Scientist: A lone aspartate sits among the largely hydrophobic residues of this site. The target is a UBC core domain-containing protein from Mesangiospermae, possibly just one domain of it.

Target: MNYDILVVVCTFKLTLQFTEDYPNKPPTVRFVSRMFHPNIYADGSICLDILQNQWSPIYDVAAILTSIQSLLCDPNPNSPANSEAARLFSENKREYNRRVREIVEQSWTAD

Starting minibinder, 84 residues: PLKPPKKLMKLYKNFEAEIGPAPKGGGGPQIVMNVEAKDPEKALRNVREAKAEVEQMPDSDPAKHNWLSLLNFMERSALRKLAQ

Predicted complex (target, then binder):
């Protein structure tokens, strides 16, 4: 089971923090749900270009969240935030999907 | 760029969002935002007041769409809580 299937049946929770400079600067976006993904740090922060150097004030909240959903399904190999997840995604997709499923199942039990 | 809902940003610093299943008949995964508010009726009034201010911004201001999008999500959140 991968993120393509998980976004159909599961809910992934995030927080957004806005500053007084929004929309000139992006909000800080962080996963609350525990994640195992090449581009998501252990603290839930996200390595995504539109939240960093490719930000534009034209991007609204819907665009931000849609881009994050796309990132879940399509990891960026050039922005590794979790080296183990990045390695598994490229070298052992079956184990990668197992680790992803394990994390999601823990969230069902721990909550 | 104009920063119209500054009052709301000071009141509601942390926004929760969810990426989850598409609703019945929907075109894709649902994007939902929740405002942490103890008083959803007050939150709804505050959001609608801010929307009225943002609507007065010139259409040429690139932030107008950005702010309206956020405020629409906040309004939906307050309405959902009132329906519970």
């Amino acid at each position: 089971m991968n993120y393509d299937i998980l976004v159909v049946v599961c809910t992934f929770k995030l927080t957004l923090q806005f500053t007084e400079d929004y929309p000139n600067k992006p909000p800080t976006v962080r996963f609350v749900s525990r994640m195992f993904h090449p581009n998501i740090y252990a603290d839930g922060s996200i390595c995504l270009d539109i939240l960093q150097n490719q930000w534009s004030p034209i991007y609204d909240v819907a665009a931000i969240l849609t881009s994050i959903q796309s990132l879940l399904c399509d990891p960026n190999p050039n922005s590794p935030a979790n080296s183990e997840a990045a390695r598994l995604f490229s070298e052992n997709k079956r184990e990668y999907n197992r680790r992803v499923r394990e994390i999601v199942e823990q969230s069902w039990t721990a909550d | 760029p104009l920063k119209p809902p500054k009052k709301l940003m000071k009141l509601y610093k942390n926004f929760e969002a969810e990426i989850g299943p598409a609703p019945k008949g929907g075109g894709g995964p649902q994007i939902v935002m929740n405002v942490e508010a103890k008083d959803p009726e007050k939150a709804l009034r505050n959001v609608r007041e801010a929307k009225a201010e943002v609507e007065q911004m010139p259409d040429s201001d690139p932030a107008k769409h950005n702010w309206l999008s956020l405020l629409n999500f906040m309004e939906r959140s307050a309405l959902r809580k009132l329906a519970q």

How do they meet?

Colleague: That aspartate, target D60, hydrogen-bonds with H65 and S69 on the binder's third helix. The binder's first strand pairs with the backbone of target F12, L14 and L16. All structures and outcomes here are computed, and none has been checked by experiment.

Scientist: The first round combines E18L and S69R. Binder E18, on the strand, rests against target T11, while S69 bonds to target D60. What happens?

Colleague: The pair scores far below the start, which remains the current lead. The model cannot place the variant reliably. Arginine may be too long for serine's spot despite its complementary charge, but the two edits aren't separated.

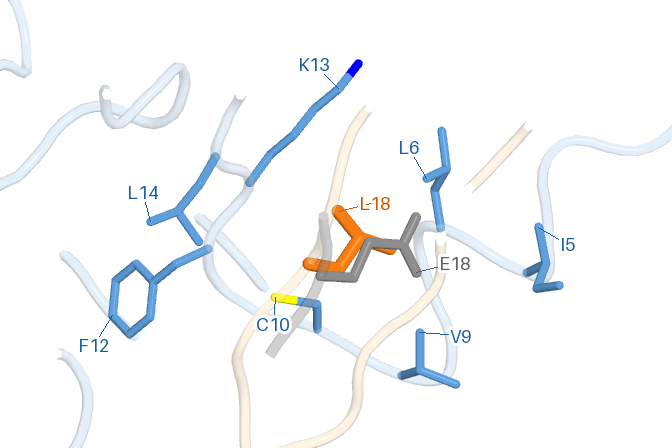
Binder edit E18L, with the old side chain gray, the new one orange, and target residues including C10, F12 and K13 blue. Only one of the repeated predictions is pictured each time, with dashes for its possible hydrogen bonds; the text goes by what most predictions agree on, which may be fewer bonds.

Scientist: What about K42E, in the binder's second helix, where the lysine has no lasting target contact?

Colleague: It scores about level and isn't kept. The glutamate also stays clear of the target, probably why reversing the charge matters little, although binder W67 loses its contact with target P23.

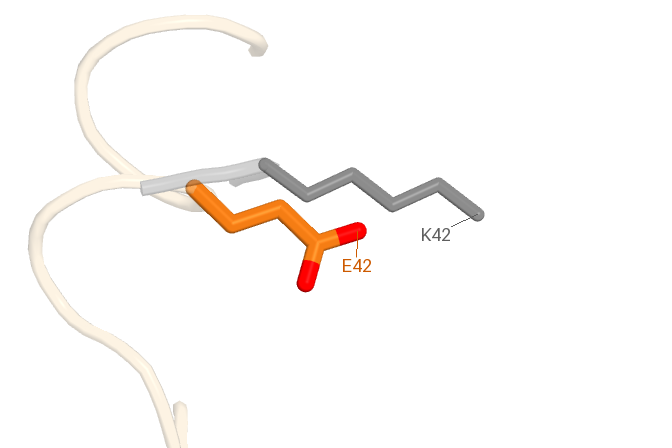
Binder edit K42E, with no target residue close enough to draw.

Scientist: Binder I31 lies in a loop against target L65 and T66. How does I31K do?

Colleague: It is predicted to weaken binding and is dropped. No dependable bound arrangement emerges. A charged side chain plausibly suits the surface around that leucine poorly.

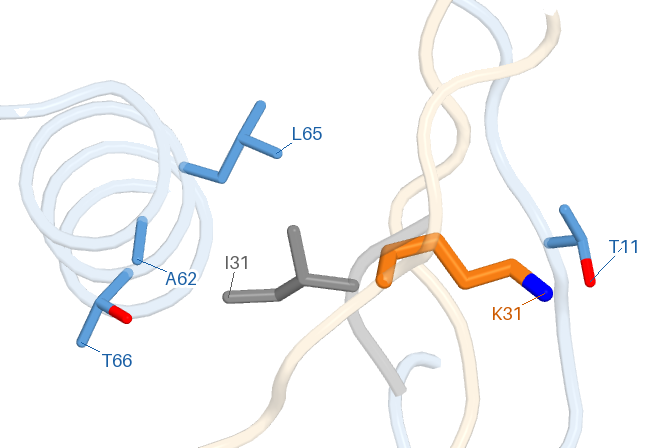
Binder edit I31K with target T11, A62, L65 and T66.

Scientist: And K3E? That binder loop lysine only grazes target E20, Y22 and N24.

Colleague: The prediction is essentially unchanged, so the start remains the current lead. Binder E3 makes no lasting contact, and binder W67 again loses target P23. The lysine's glancing contacts apparently contribute little.

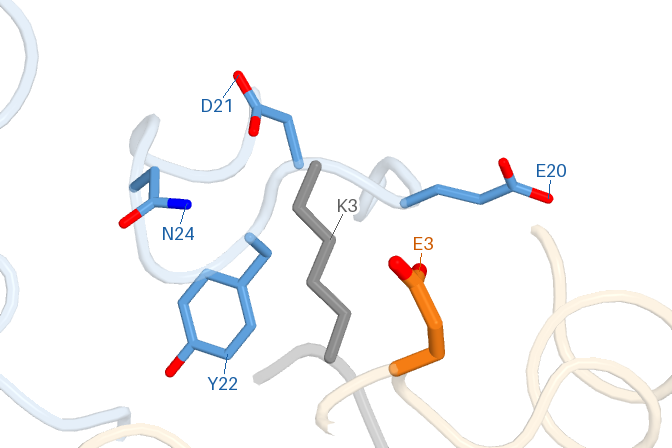
Binder edit K3E with target E20, D21, Y22 and N24.

Scientist: This round has P40V and A52K, both in the binder's second helix, where neither old residue engages the target.

Colleague: Together they score about the same and are set aside. Neither new side chain engages it either. Elsewhere, binder P29 gains target L65 and binder I31 gains target V61, while binder N66 loses its hydrogen bond to target Y22. Those shifts may offset each other.

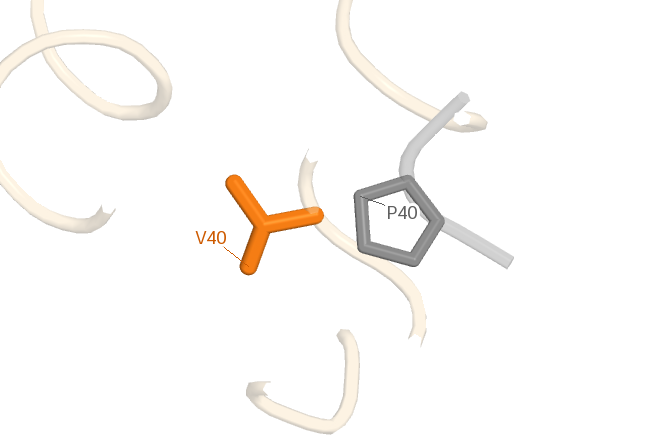
Binder edit P40V, with no target residue in drawing range.

Scientist: What of K3R, L70M and F73A? Binder K3 brushes target E20, Y22 and N24. On the third helix, L70 presses against target F18 and V61, and F73 against target A62.

Colleague: That variant is much less likely to bind, by the model, and is discarded. Its placement is uncertain. Reshaping two neighboring hydrophobic contacts could unseat the helix, though no single edit can be blamed.

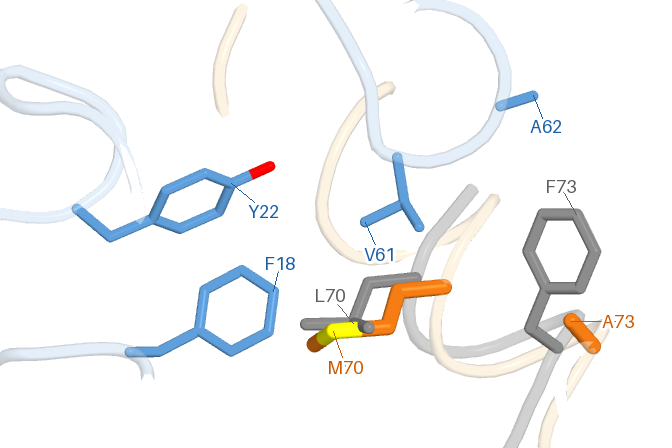
Binder edits L70M and F73A with target F18, Y22, V61 and A62.

Scientist: Now take F15L, P40V and F73M. Binder F15 pairs its backbone with target L16 and leans on target L16 and F18. P40 is off the interface, and F73 meets target A62.

Colleague: This scores above the start, and all three edits enter the current lead. Binder L15 keeps the backbone bond but loses the packing in this structure, M73 still meets target A62, and binder K13 gains a backbone bond with target F18. Slimmer hydrophobic side chains may let the strand pairing extend, but the credit belongs to the set.

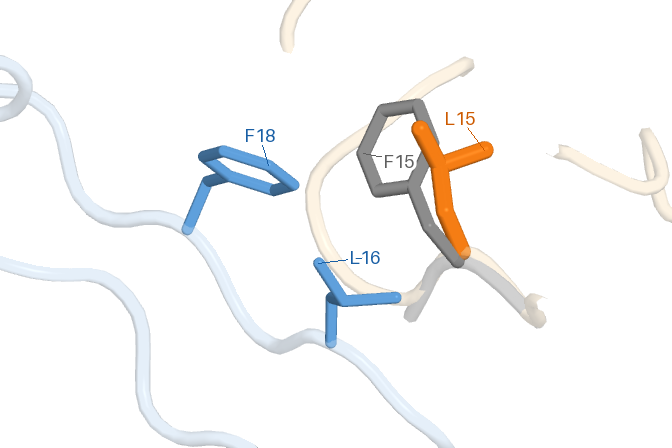
Binder edit F15L with target L16 and F18.

Scientist: How about A17S with I19L on the binder strand? A17 pairs with target L14 and touches target L65. I19 pairs with target F12 and nestles among target L14, I68 and Q69.

Colleague: They are predicted to weaken binding sharply, so the current lead stands. With no trustworthy complex, the reason is an inference: serine brings a hydroxyl to a greasy surface, and leucine branches differently from isoleucine. Either could spoil a close fit.

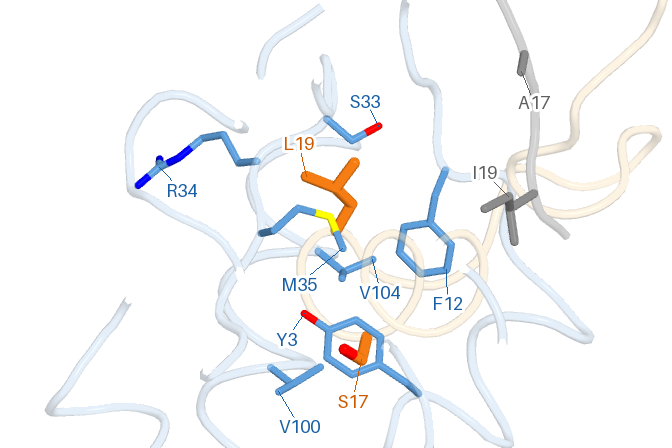
Binder edits I19L and A17S, overlaid on the earlier design's pose, with target residues including Y3, F12 and M35.

Scientist: What does L70A do alone, given that this binder leucine lies against target F18 and V61?

Colleague: It scores far below the current lead and isn't retained. The model finds no convincing way to dock it. Alanine probably leaves a gap where leucine bridges two hydrophobic target residues.

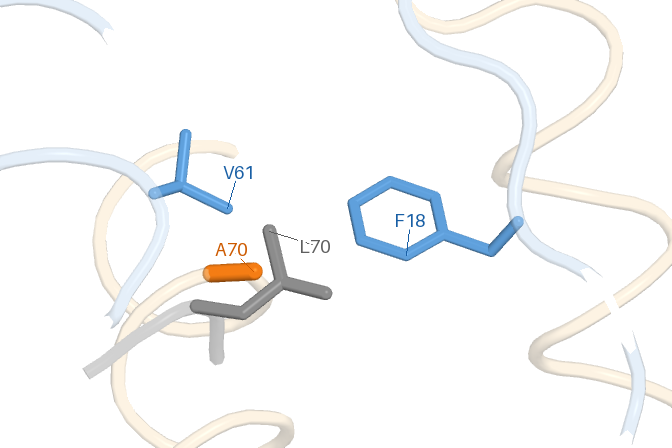
Binder edit L70A with target F18 and V61.

Scientist: Binder P21, in the loop after the strand, sits on target V8, V9 and C10. What follows from P21L?

Colleague: The variant is predicted to bind far worse, so proline stays. The new contacts can't be read reliably. Since leucine is also hydrophobic, proline's compact ring or its restraint on the backbone may be what counts.

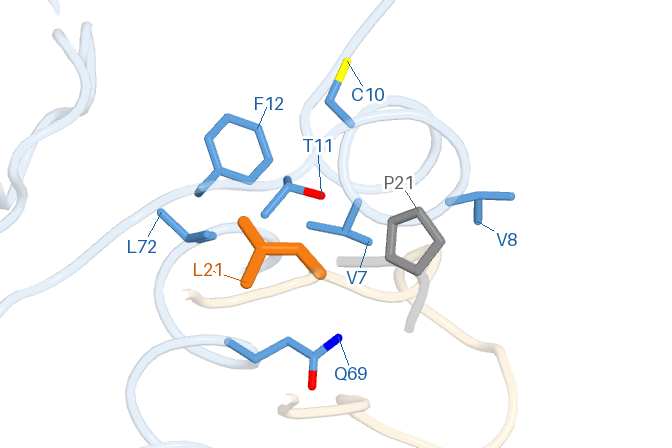
Binder edit P21L, overlaid on the earlier design's pose, with target residues including V7, V8 and C10.

Scientist: And E16M? That glutamate on the binder strand only skims target L14, T15 and L16.

Colleague: It scores far below the current lead and is dropped. The model cannot settle on a complex, and such faint original contacts don't explain so large a loss.

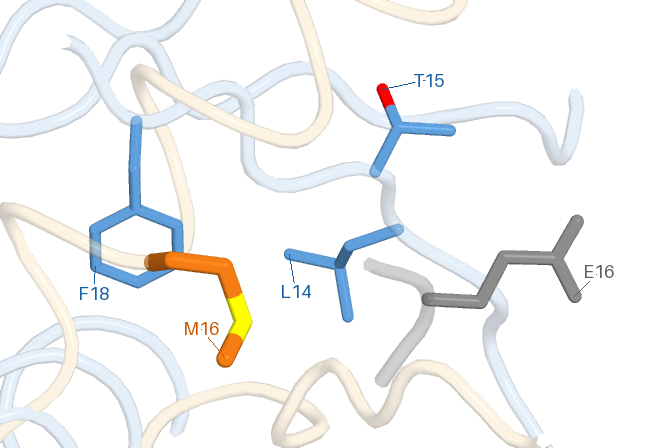
Binder edit E16M, overlaid on the earlier design's pose, with target L14, T15 and F18.

Scientist: This round joins N14I, G20F and W67V. Binder N14, on the strand, lightly touches target L16 and Q17, and loop residue G20 grazes target V7 and C10. W67, on the third helix, covers target Y22 and P23.

Colleague: The model makes binding far less likely, and none is kept. There is no reliable placement. Phenylalanine might crowd the loop, or valine might leave the target's rings uncovered, but the three effects are entangled.

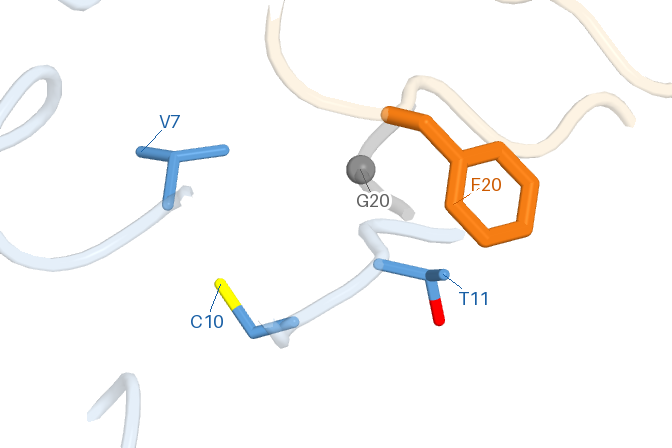
Binder edit G20F with target V7, C10 and T11.

Scientist: What about P21E with N66G? Binder P21 rests on target V8, V9 and C10. N66, on the third helix, contacts target Y22 and P23 and hydrogen-bonds to the backbone of target P57 and Y59.

Colleague: The pair scores far below the current lead and is rejected. Its bound geometry is unresolved. Glycine cannot make asparagine's side-chain bonds and tends to loosen helices, while glutamate brings charge to a nonpolar patch. Either or both could be responsible.

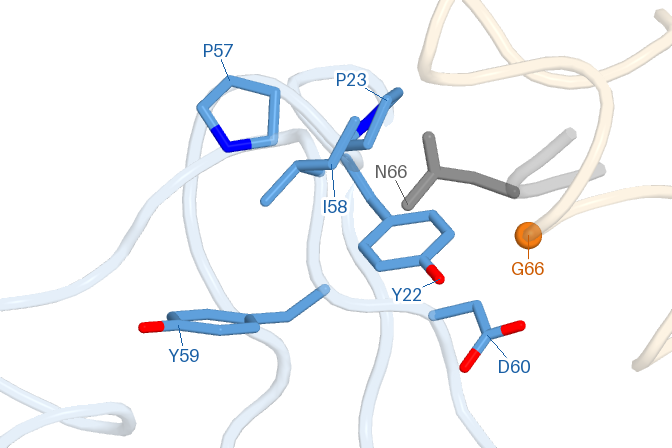
Binder edit N66G, overlaid on the earlier design's pose, with target residues including Y22, P23, P57 and Y59.

Scientist: Binder H65 leans on target D60 and hydrogen-bonds to it. How does H65Y fare?

Colleague: It is predicted to weaken binding greatly, so histidine remains. No dependable structure results. Tyrosine can donate a hydrogen bond too, but its longer reach probably misses the aspartate.

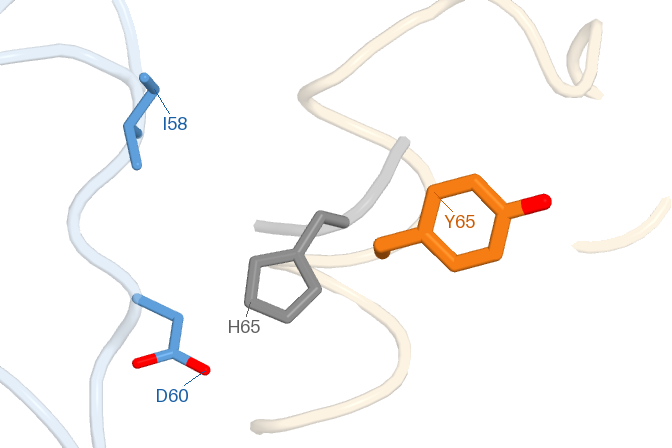
Binder edit H65Y with target I58 and D60.

Scientist: Consider A17S with L70D. Binder A17 pairs with target L14 and touches target L65, and L70 spans target F18 and V61.

Colleague: This scores far below the current lead, and neither edit carries forward. The model can't position it with confidence. Aspartate, like alanine earlier, removes leucine's hydrophobic bulk, and it adds a charge likely to be costly to bury. The serine's share is unknown.

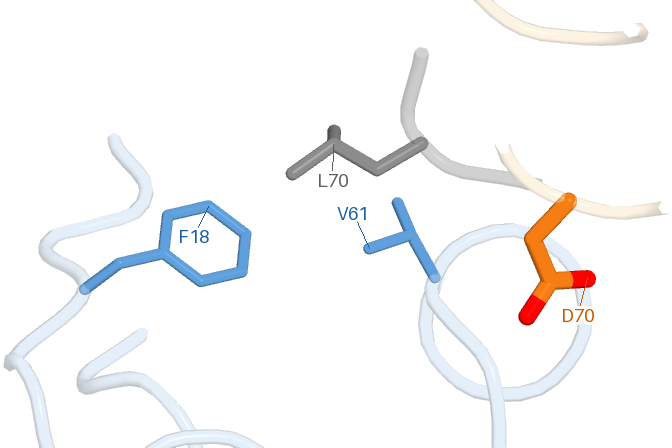
Binder edit L70D, overlaid on the earlier design's pose, with target F18 and V61.

Scientist: And P5L, in the binder's first helix, where the proline makes no lasting target contact?

Colleague: It is predicted to bind far better and becomes the current lead. The leucine makes no lasting contact either, so the interface doesn't explain the gain. Replacing proline might steady the helix.

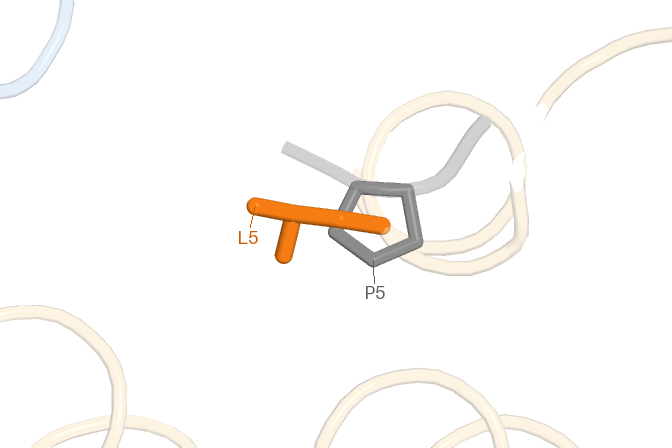
Binder edit P5L, with no target residue near enough to show.

Scientist: What about N46E in the binder's second helix with A78L in its third? Neither old residue holds on to the target.

Colleague: Together they are predicted to strengthen binding, and both join the current lead. Neither gains a target contact. Better helix stability or internal packing is a possible reason, with no way to divide the credit.

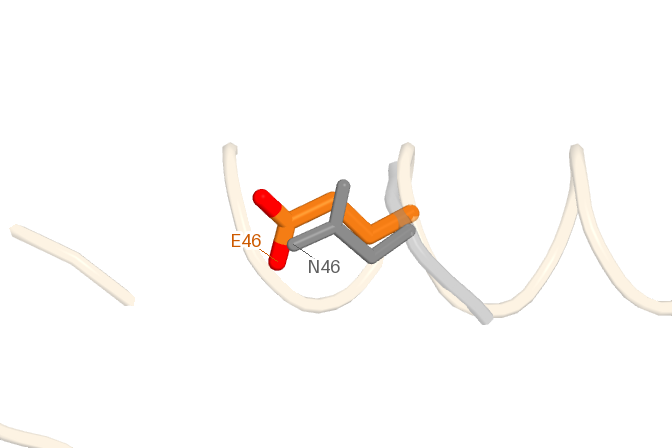
Binder edit N46E, with no target residue close enough to draw.

Scientist: This round brings L15Y, G20V and W67F. Binder L15 pairs with target L16 and, in the current lead, also touches target F18. G20 skims target V7, C10 and T11, and W67 covers target Y22 and P23.

Colleague: The trio scores far below the current lead and isn't adopted. Binder Y15 and F67 keep their predecessors' contacts, and V20 meets target T11. Binder E18, P29 and I31 gain target K13, V7 and L65 respectively, but binder I19 loses target I68 and P29 loses target L65. Added bulk may nudge the strand and loop out of their seat, though no edit is isolated. New contacts need not mean a better fit.

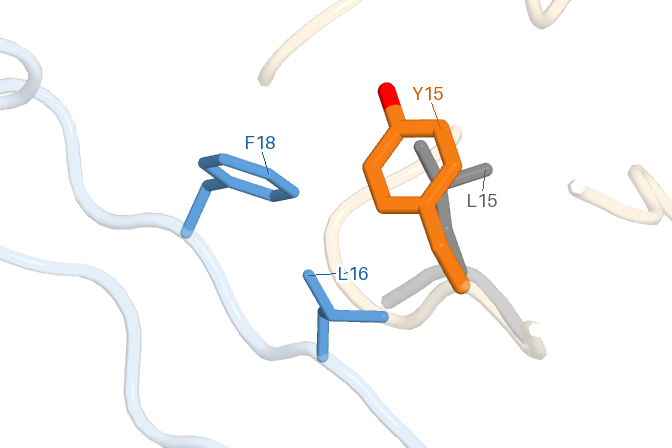
Binder edit L15Y with target L16 and F18.

Scientist: Which design comes out best overall?

Colleague: The one carrying P5L, F15L, P40V, N46E, F73M and A78L. It scores far above the start, and its interface is confidently predicted.

Final sequence: PLKPLKKLMKLYKNLEAEIGPAPKGGGGPQIVMNVEAKDVEKALREVREAKAEVEQMPDSDPAKHNWLSLLNMMERSLLRKLAQ

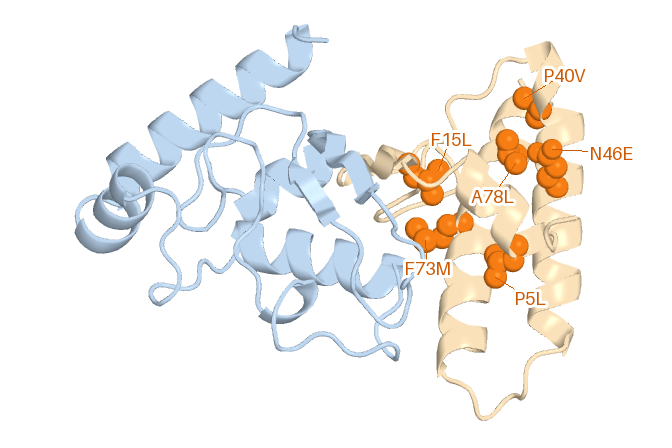
The whole final complex, with the target pale blue, the binder pale orange, and side chains that differ from the start as orange spheres.

Scientist: So what does this target want from a binder?

Colleague: The predictions favor a paired strand, with binder K13, L15, A17 and I19 bonding to the backbone of target F18, L16, L14 and F12. They favor close-fitting nonpolar side chains there and nearby: binder A17 against target L65, I19 among target L14, I68 and Q69, P21 over target V8 to C10, and isoleucine rather than lysine at binder position 31.

On the binder's third helix, they favor compact hydrogen-bonding residues, H65 and S69 for target D60 and N66 for the neighboring target backbone. Beside these, binder L70 supplies hydrophobic bulk against target F18 and V61, W67 covers target Y22 and P23, and M73 meets target V61 and A62.

Single edits support keeping binder P21, I31, H65 and L70, and also E16, for unclear reasons. The other preferences rest on contacts and combined edits, including the caution against enlarging binder G20. The predictions disfavor putting charge on hydrophobic patches, shrinking binder L70 or lengthening the partners of target D60. They also favor some edits away from the interface, most clearly P5L, perhaps because these steady the binder's own fold.